# Reading mutations in a minibinder against a HicB-like antitoxin

The starting design was a 66-residue minibinder that laid its third and fourth helices, and the loop between them, against a HicB-like antitoxin from Oxalobacteraceae.

Target sequence, possibly one domain of the protein: MYYPLYVWKDSGSAYGATFPDLPGVNTAADEIEDLPAMAQEAVECMYDGEDSMPPASPIEHWKDSKDYQSGFWMLIDINLAQIPRKNHRTT

Starting binder: PSVAEVVKYYIDQGDYKSAIKHALKEANKFGKKLQKLILRVAKKIKDEKVAAKILFMIIKHIESQQ

This is the structural model for those sequences.
Amino acid sequence: MYYPLYVWKDSGSAYGATFPDLPGVNTAADEIEDLPAMAQEAVECMYDGEDSMPPASPIEHWKDSKDYQSGFWMLIDINLAQIPRKNHRTT
Amino acid sequence: PSVAEVVKYYIDQGDYKSAIKHALKEANKFGKKLQKLILRVAKKIKDEKVAAKILFMIIKHIESQQ
Repeated sequence: MYYPLYVWKDSGSAYGATFPDLPGVNTAADEIEDLPAMAQEAVECMYDGEDSMPPASPIEHWKDSKDYQSGFWMLIDINLAQIPRKNHRTT
Repeated sequence: PSVAEVVKYYIDQGDYKSAIKHALKEANKFGKKLQKLILRVAKKIKDEKVAAKILFMIIKHIESQQ
């Protein structure tokens, strides 16, 4: 499922990133190419053993938020099958 | 003071190493899943300023859920 990731970077710094749809899921990467892996791991850590995840919003949902005006957006395909879920079996 | 407050104090002093050390020291208070996330950010991200700020955001959120 594709989640919008808000990404910021000051000059000479690493990238910081947050998922607006997934409260508390924050990550970073020294290189932009590493952000998808770091983002997937952050979601896995936060949602391991949870029954459900919040749905993804379209990117335009966040465009007017004052918190997300100084960076850029990535669409991250979060592999939900890699996140262990409590509710997918009952035995 | 809360873990987030101490981490922010070190960040405000520009002492990003101590901010990260404190987050790591206290990470077990948040459970195994969140301790793993905190450890991953602390070990993987070489830019200590960004790492410290991201750890603050994670921990502040966790503590706001209490």

Binder helix 3 ran along a target helix bearing M38, E41, A42, C45 and M46. The binder's loop met target A14 and A28 to D30, while helix 4 crossed the target's strands at W8, N26 and T27.

All structures and outcomes here were computed rather than measured, with each mutation's effect inferred from a model's rating of the predicted interface. Each mutant was compared with the baseline, the best design up to that point.

## 1. I45V and I62A

Binder I45, in the loop, rested against target A28 and A29, while I62 in helix 4 had no lasting contact. Predicted engagement of the target intensified, and this mutant became the baseline.

V45 kept only target A28. Binder K33 and L37 gained contact with target M46, although other contacts lapsed. These shifts did not clearly explain the gain, and neither mutation could be credited alone.

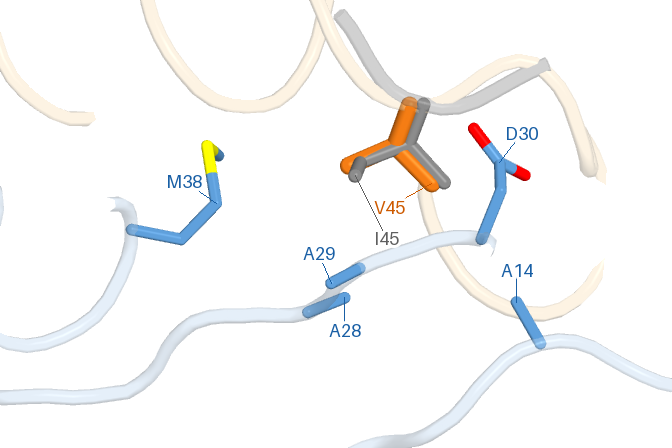
I45V near target A28 and A29, with the old side chain gray, the new one orange and target residues blue. Each close-up shows one of several predicted models, with close polar atoms joined by dashes; the discussion ignores those that don't recur across predictions.

## 2. I54V and I58Q

In binder helix 4, I54 lay on target W8, N26 and T27, and I58 touched N26. Predicted affinity improved over the baseline, and both mutations were carried forward.

V54 kept the same partners, Q58 hydrogen-bonded to the target's N26 backbone, and binder K53 gained a salt bridge to target D10. The smaller valine may have let the helix settle while glutamine satisfied an exposed backbone group.

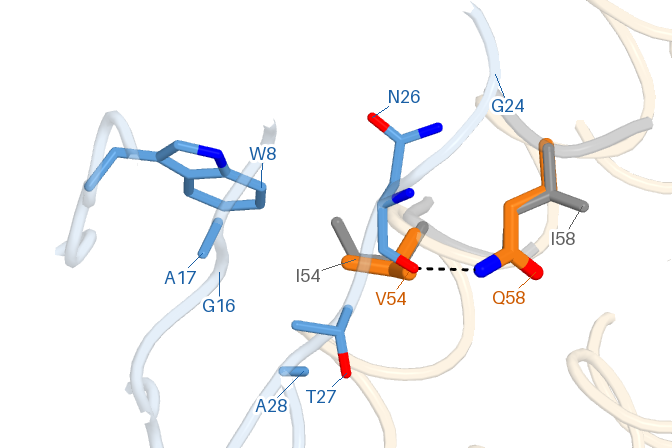
I54V and I58Q beside target W8, N26 and T27.

## 3. L34V and R40L

In binder helix 3, L34 touched target M46 and R40 leaned on target E41. This mutant was predicted to bind more strongly than the baseline and replaced it.

V34 still met target M46, while L40 spread across target M38, E41, A42 and C45. Leucine plausibly suited this largely nonpolar patch better than a charged arginine, though V34 may have contributed.

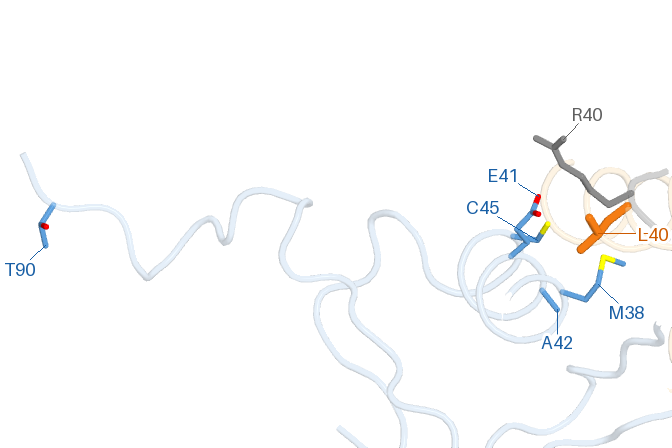
R40L among target M38, E41, A42 and C45.

## 4. K33R and V41I

Binder K33, in helix 3, hydrogen-bonded to the backbone of target M46 and D48 and formed a salt bridge with E50. Binder V41 only grazed target N26 and T27. With both mutations introduced, modelled binding stayed about the same, and the baseline stood.

R33 reproduced lysine's polar contacts, which suggested that either positive side chain could serve. I41 reached target T27 without evident benefit.

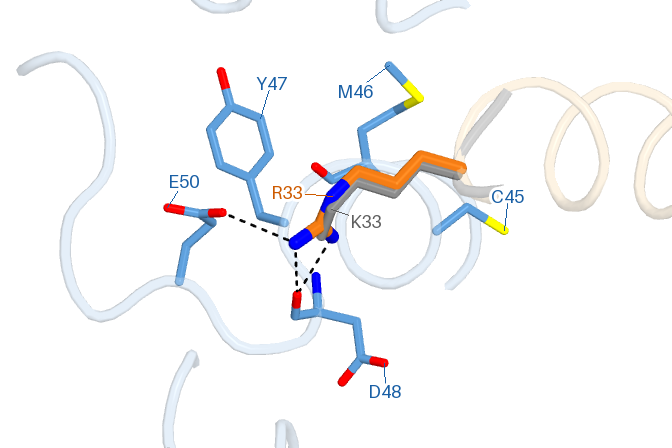
K33R beside target M46, D48 and E50.

## 5. L37F and L40F

Binder L37 covered target A42, C45 and M46, next to L40 on target M38, E41, A42 and C45. Exchanging both for phenylalanine impaired predicted binding, so the leucines stayed.

F37 touched target N26 and A42, giving up C45 and M46, and F40 also lost C45. The rigid rings probably fitted the target helix less closely than leucine's branched tip.

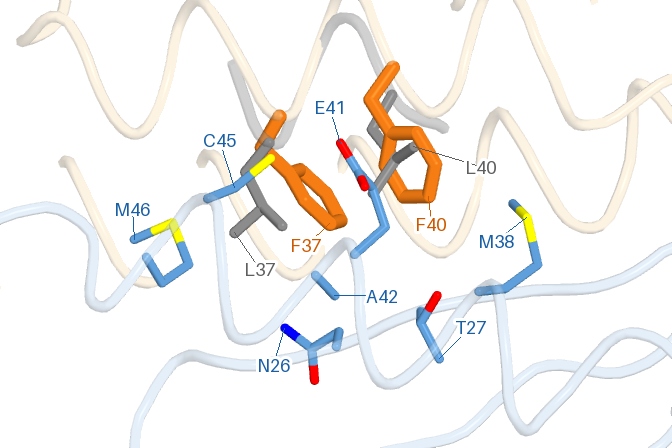
L37F and L40F with target N26, M38, A42 and C45.

## 6. L40M and V54F

Binder L40 sat on the target helix, and V54 on target W8, N26 and T27. Given these mutations, the binder was expected to bind worse, and neither was kept.

M40 lost target A42 and C45, while F54 lost target W8. Both replacements were hydrophobic, so shape was the likelier problem at one or both sites.

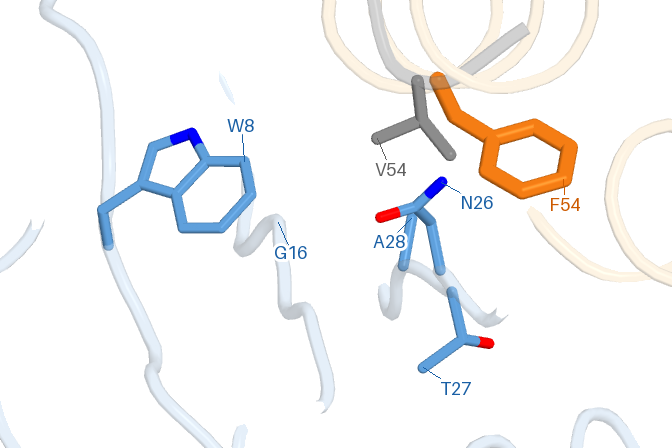
V54F near target W8, N26 and T27.

## 7. V54L and Q58E

Binder V54 spanned the target strands from W8 to T27, and Q58 bonded to the target's N26 backbone. Predicted engagement waned sharply, and the mutant was set aside.

L54 shifted to target T27 and A28, leaving W8 and N26. E58 retained the backbone bond and added one to the N26 side chain. That addition may have been outweighed by leucine's poorer fit or the cost of partly burying a charge.

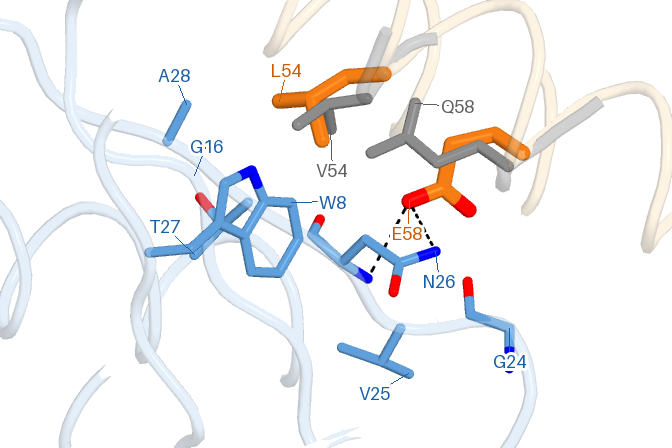
V54L and Q58E with target W8, N26, T27 and A28.

## 8. L40F and D47K

Binder L40 lay along the target helix. In the binder's loop, D47 hydrogen-bonded to target S13 and the A14 backbone, and through its own backbone to D30. Computed affinity fell far below the baseline.

K47 kept the bond to target D30 but lost those to S13 and A14, probably because lysine's side chain cannot accept hydrogen bonds. F40 lost target A42 and C45, so both mutations may have hurt.

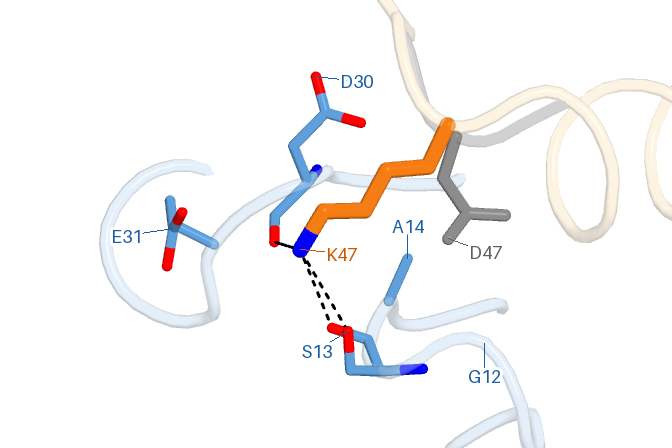
D47K beside target S13, A14 and D30.

## 9. K33Q and D47E

Binder K33 engaged target M46, D48 and E50, while D47 held target S13, A14 and D30. The mutant was predicted to bind about as strongly as the baseline, which was retained.

E47 preserved aspartate's hydrogen bonds, suggesting that the carboxylate mattered more than its reach. Q33 lost the bond to target D48 but still bonded to the M46 backbone and E50, so a positive charge seemed dispensable there.

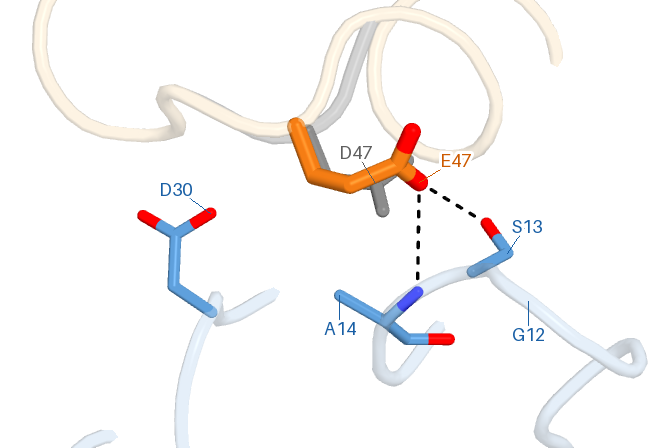
D47E with target S13, A14 and D30.

## 10. K33F and K49N

Binder K33 made its polar contacts at the end of the target helix, whereas K49 in helix 4 merely brushed target D10, S11 and S13. Once these mutations were introduced, modelled binding weakened greatly.

F33 rested on target C45 and M46 with no hydrogen bonds or salt bridge, and N49 touched target S13. Losing the polar contacts at position 33 was the likelier cause, although it was not tested alone.

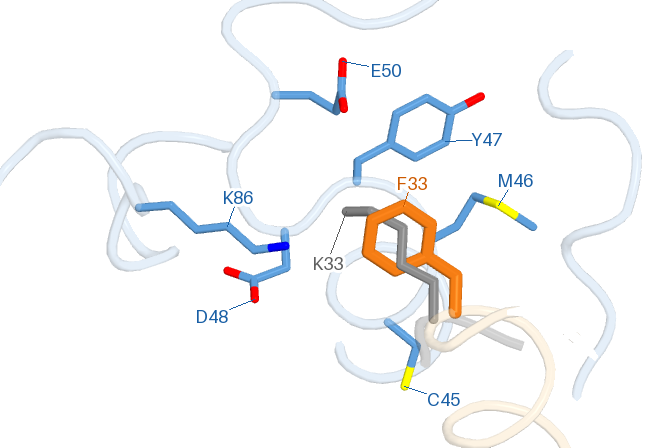
K33F near target C45, M46, D48 and E50.

## 11. K44N and V50Y

Binder K44, in helix 3, touched target M38 and paired with the charge of E41. Binder V50, in helix 4, nestled against target A14 and A28. Together the mutations impaired predicted binding.

N44 lost the salt bridge. Y50 reached target W8, K9, A14 and Y15 and bonded to the D10 backbone, but binder D47 lost its bond to target A14. The large ring may have gained its contacts at the neighbouring loop's expense.

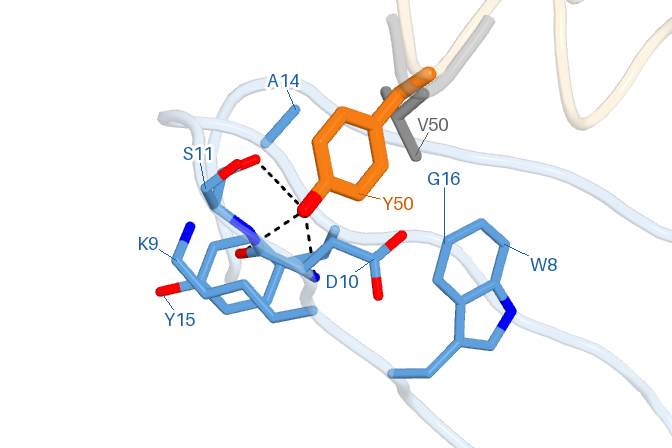
V50Y among target W8, K9, D10, A14 and Y15.

## 12. L37F and K53I

Binder L37 lay against target A42, C45 and M46, and K53 formed the salt bridge to target D10. With this pair, the binder was expected to bind far worse.

F37 again traded target C45 and M46 for N26. I53 touched target W8 but could not pair with D10. A poorly fitting ring and the missing charge pair probably both counted.

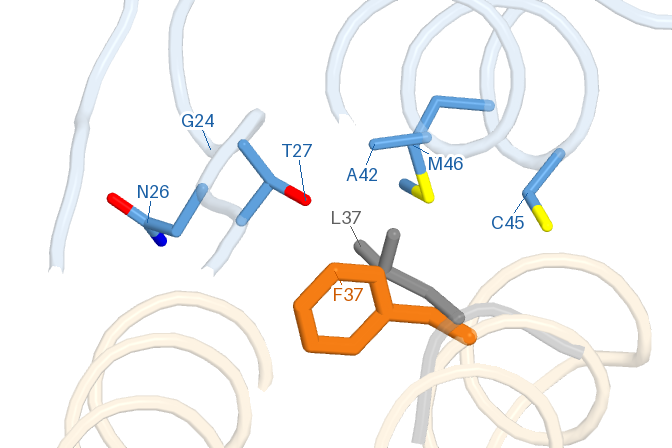
L37F beside target N26, A42, C45 and M46.

## 13. L37H and L40P

Binder L37 and L40 together covered the target helix from M38 to M46. Predicted engagement waned when both were replaced.

H37 touched target V25, A42 and M46 and bonded to the N26 backbone, while P40 retained only target E41. Neither reached target C45. Reduced nonpolar coverage was a likely cause, and proline, lacking a backbone NH, may also have strained helix 3.

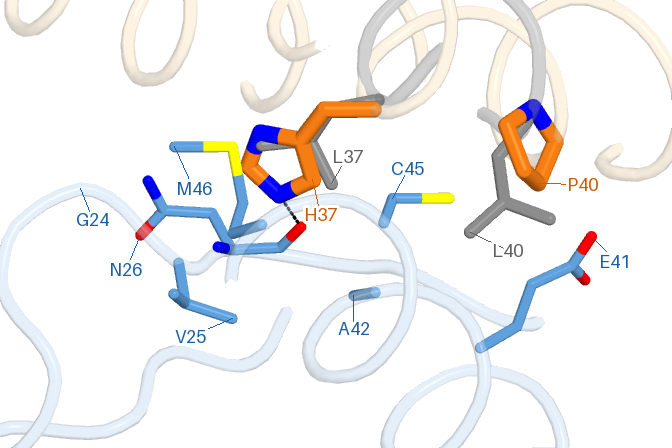
L37H and L40P with target V25, N26, E41, A42 and M46.

## 14. V54N and H61F

Binder V54 contacted target W8, N26 and T27, and H61, farther along helix 4, lay on target P23 and G24. Predicted affinity declined steeply from the baseline.

N54 hydrogen-bonded to the target's T27 backbone but left W8 and N26, whereas F61 kept histidine's partners. This pointed tentatively to position 54, where a hydrogen bond seemed a poor substitute for nonpolar contact.

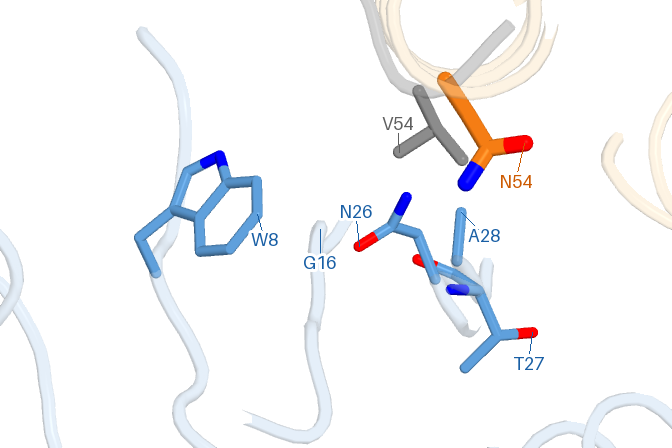
V54N near target W8, N26 and T27.

## 15. V41H and V45I

Binder V41 skimmed target N26 and T27, and V45 touched target A28. The mutant, which restored the starting isoleucine at 45, was predicted to bind about as strongly as the baseline and was not adopted.

H41 hydrogen-bonded to target T27 and I45 added target M38, while binder L40 lost target A42. The gains and the loss may have offset each other.

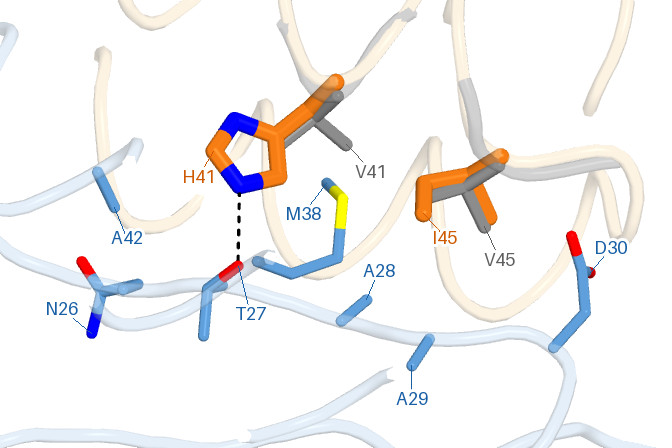
V41H and V45I beside target T27, A28, M38 and A42.

## 16. D47H and V54S

Binder D47 bonded to target S13, A14 and D30, and V54 sat over target W8, N26 and T27. Introducing both mutations weakened modelled binding by a large margin.

H47 kept its backbone bond to target D30 but lost the bonds to S13 and A14. S54 scarcely reached the target strands. The mutant probably lost a polar anchor and a nonpolar one together.

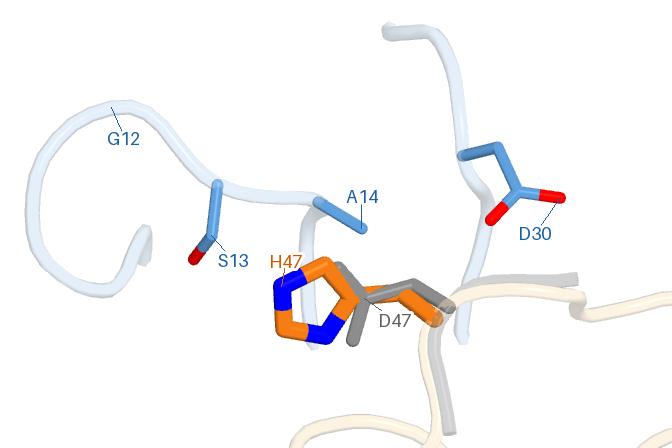
D47H with target S13, A14 and D30.

## The best design and what the target favored

The best design was mutant 3, which carried L34V, R40L, I45V, I54V, I58Q and I62A. It was predicted to bind far better than the start, with a confidently modelled interface.

Final binder: PSVAEVVKYYIDQGDYKSAIKHALKEANKFGKKVQKLILLVAKKVKDEKVAAKVLFMQIKHAESQQ

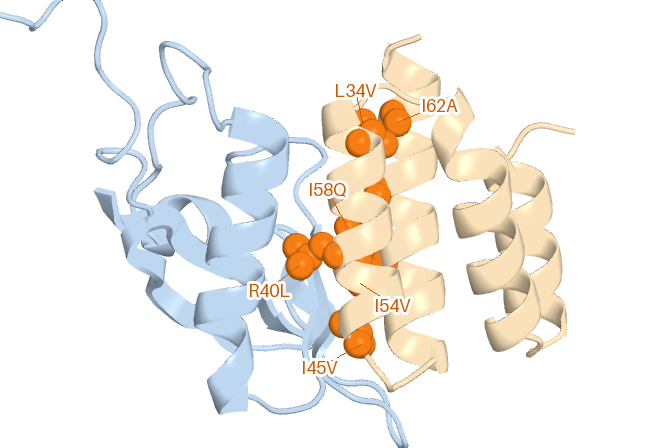
The final complex, with the target pale blue, the binder pale orange and side chains that differ from the start as orange spheres.

Because mutations came in pairs, preferences at single positions remained inferences. Against the target helix, the predictions favored leucines at binder positions 37 and 40, flanked by a hydrogen-bond donor at 33 (lysine, arginine or glutamine) and by K44 near target E41. In the binder's loop, they favored aspartate or glutamate at 47 to bond with target S13 and A14.

Over the target strands, they favored compact valines at binder positions 50 and 54, K53 opposite target D10, and a neutral glutamine at 58 for the target's N26 backbone. Binder positions 41 and 45 appeared more tolerant.

The predictions disfavored mutants with aromatic rings at binder positions 33, 37, 40, 50 or 54, methionine or proline at 40, lysine or histidine at 47, and larger or polar replacements for V54. Close nonpolar fit and intact polar anchors generally fared better than added bulk.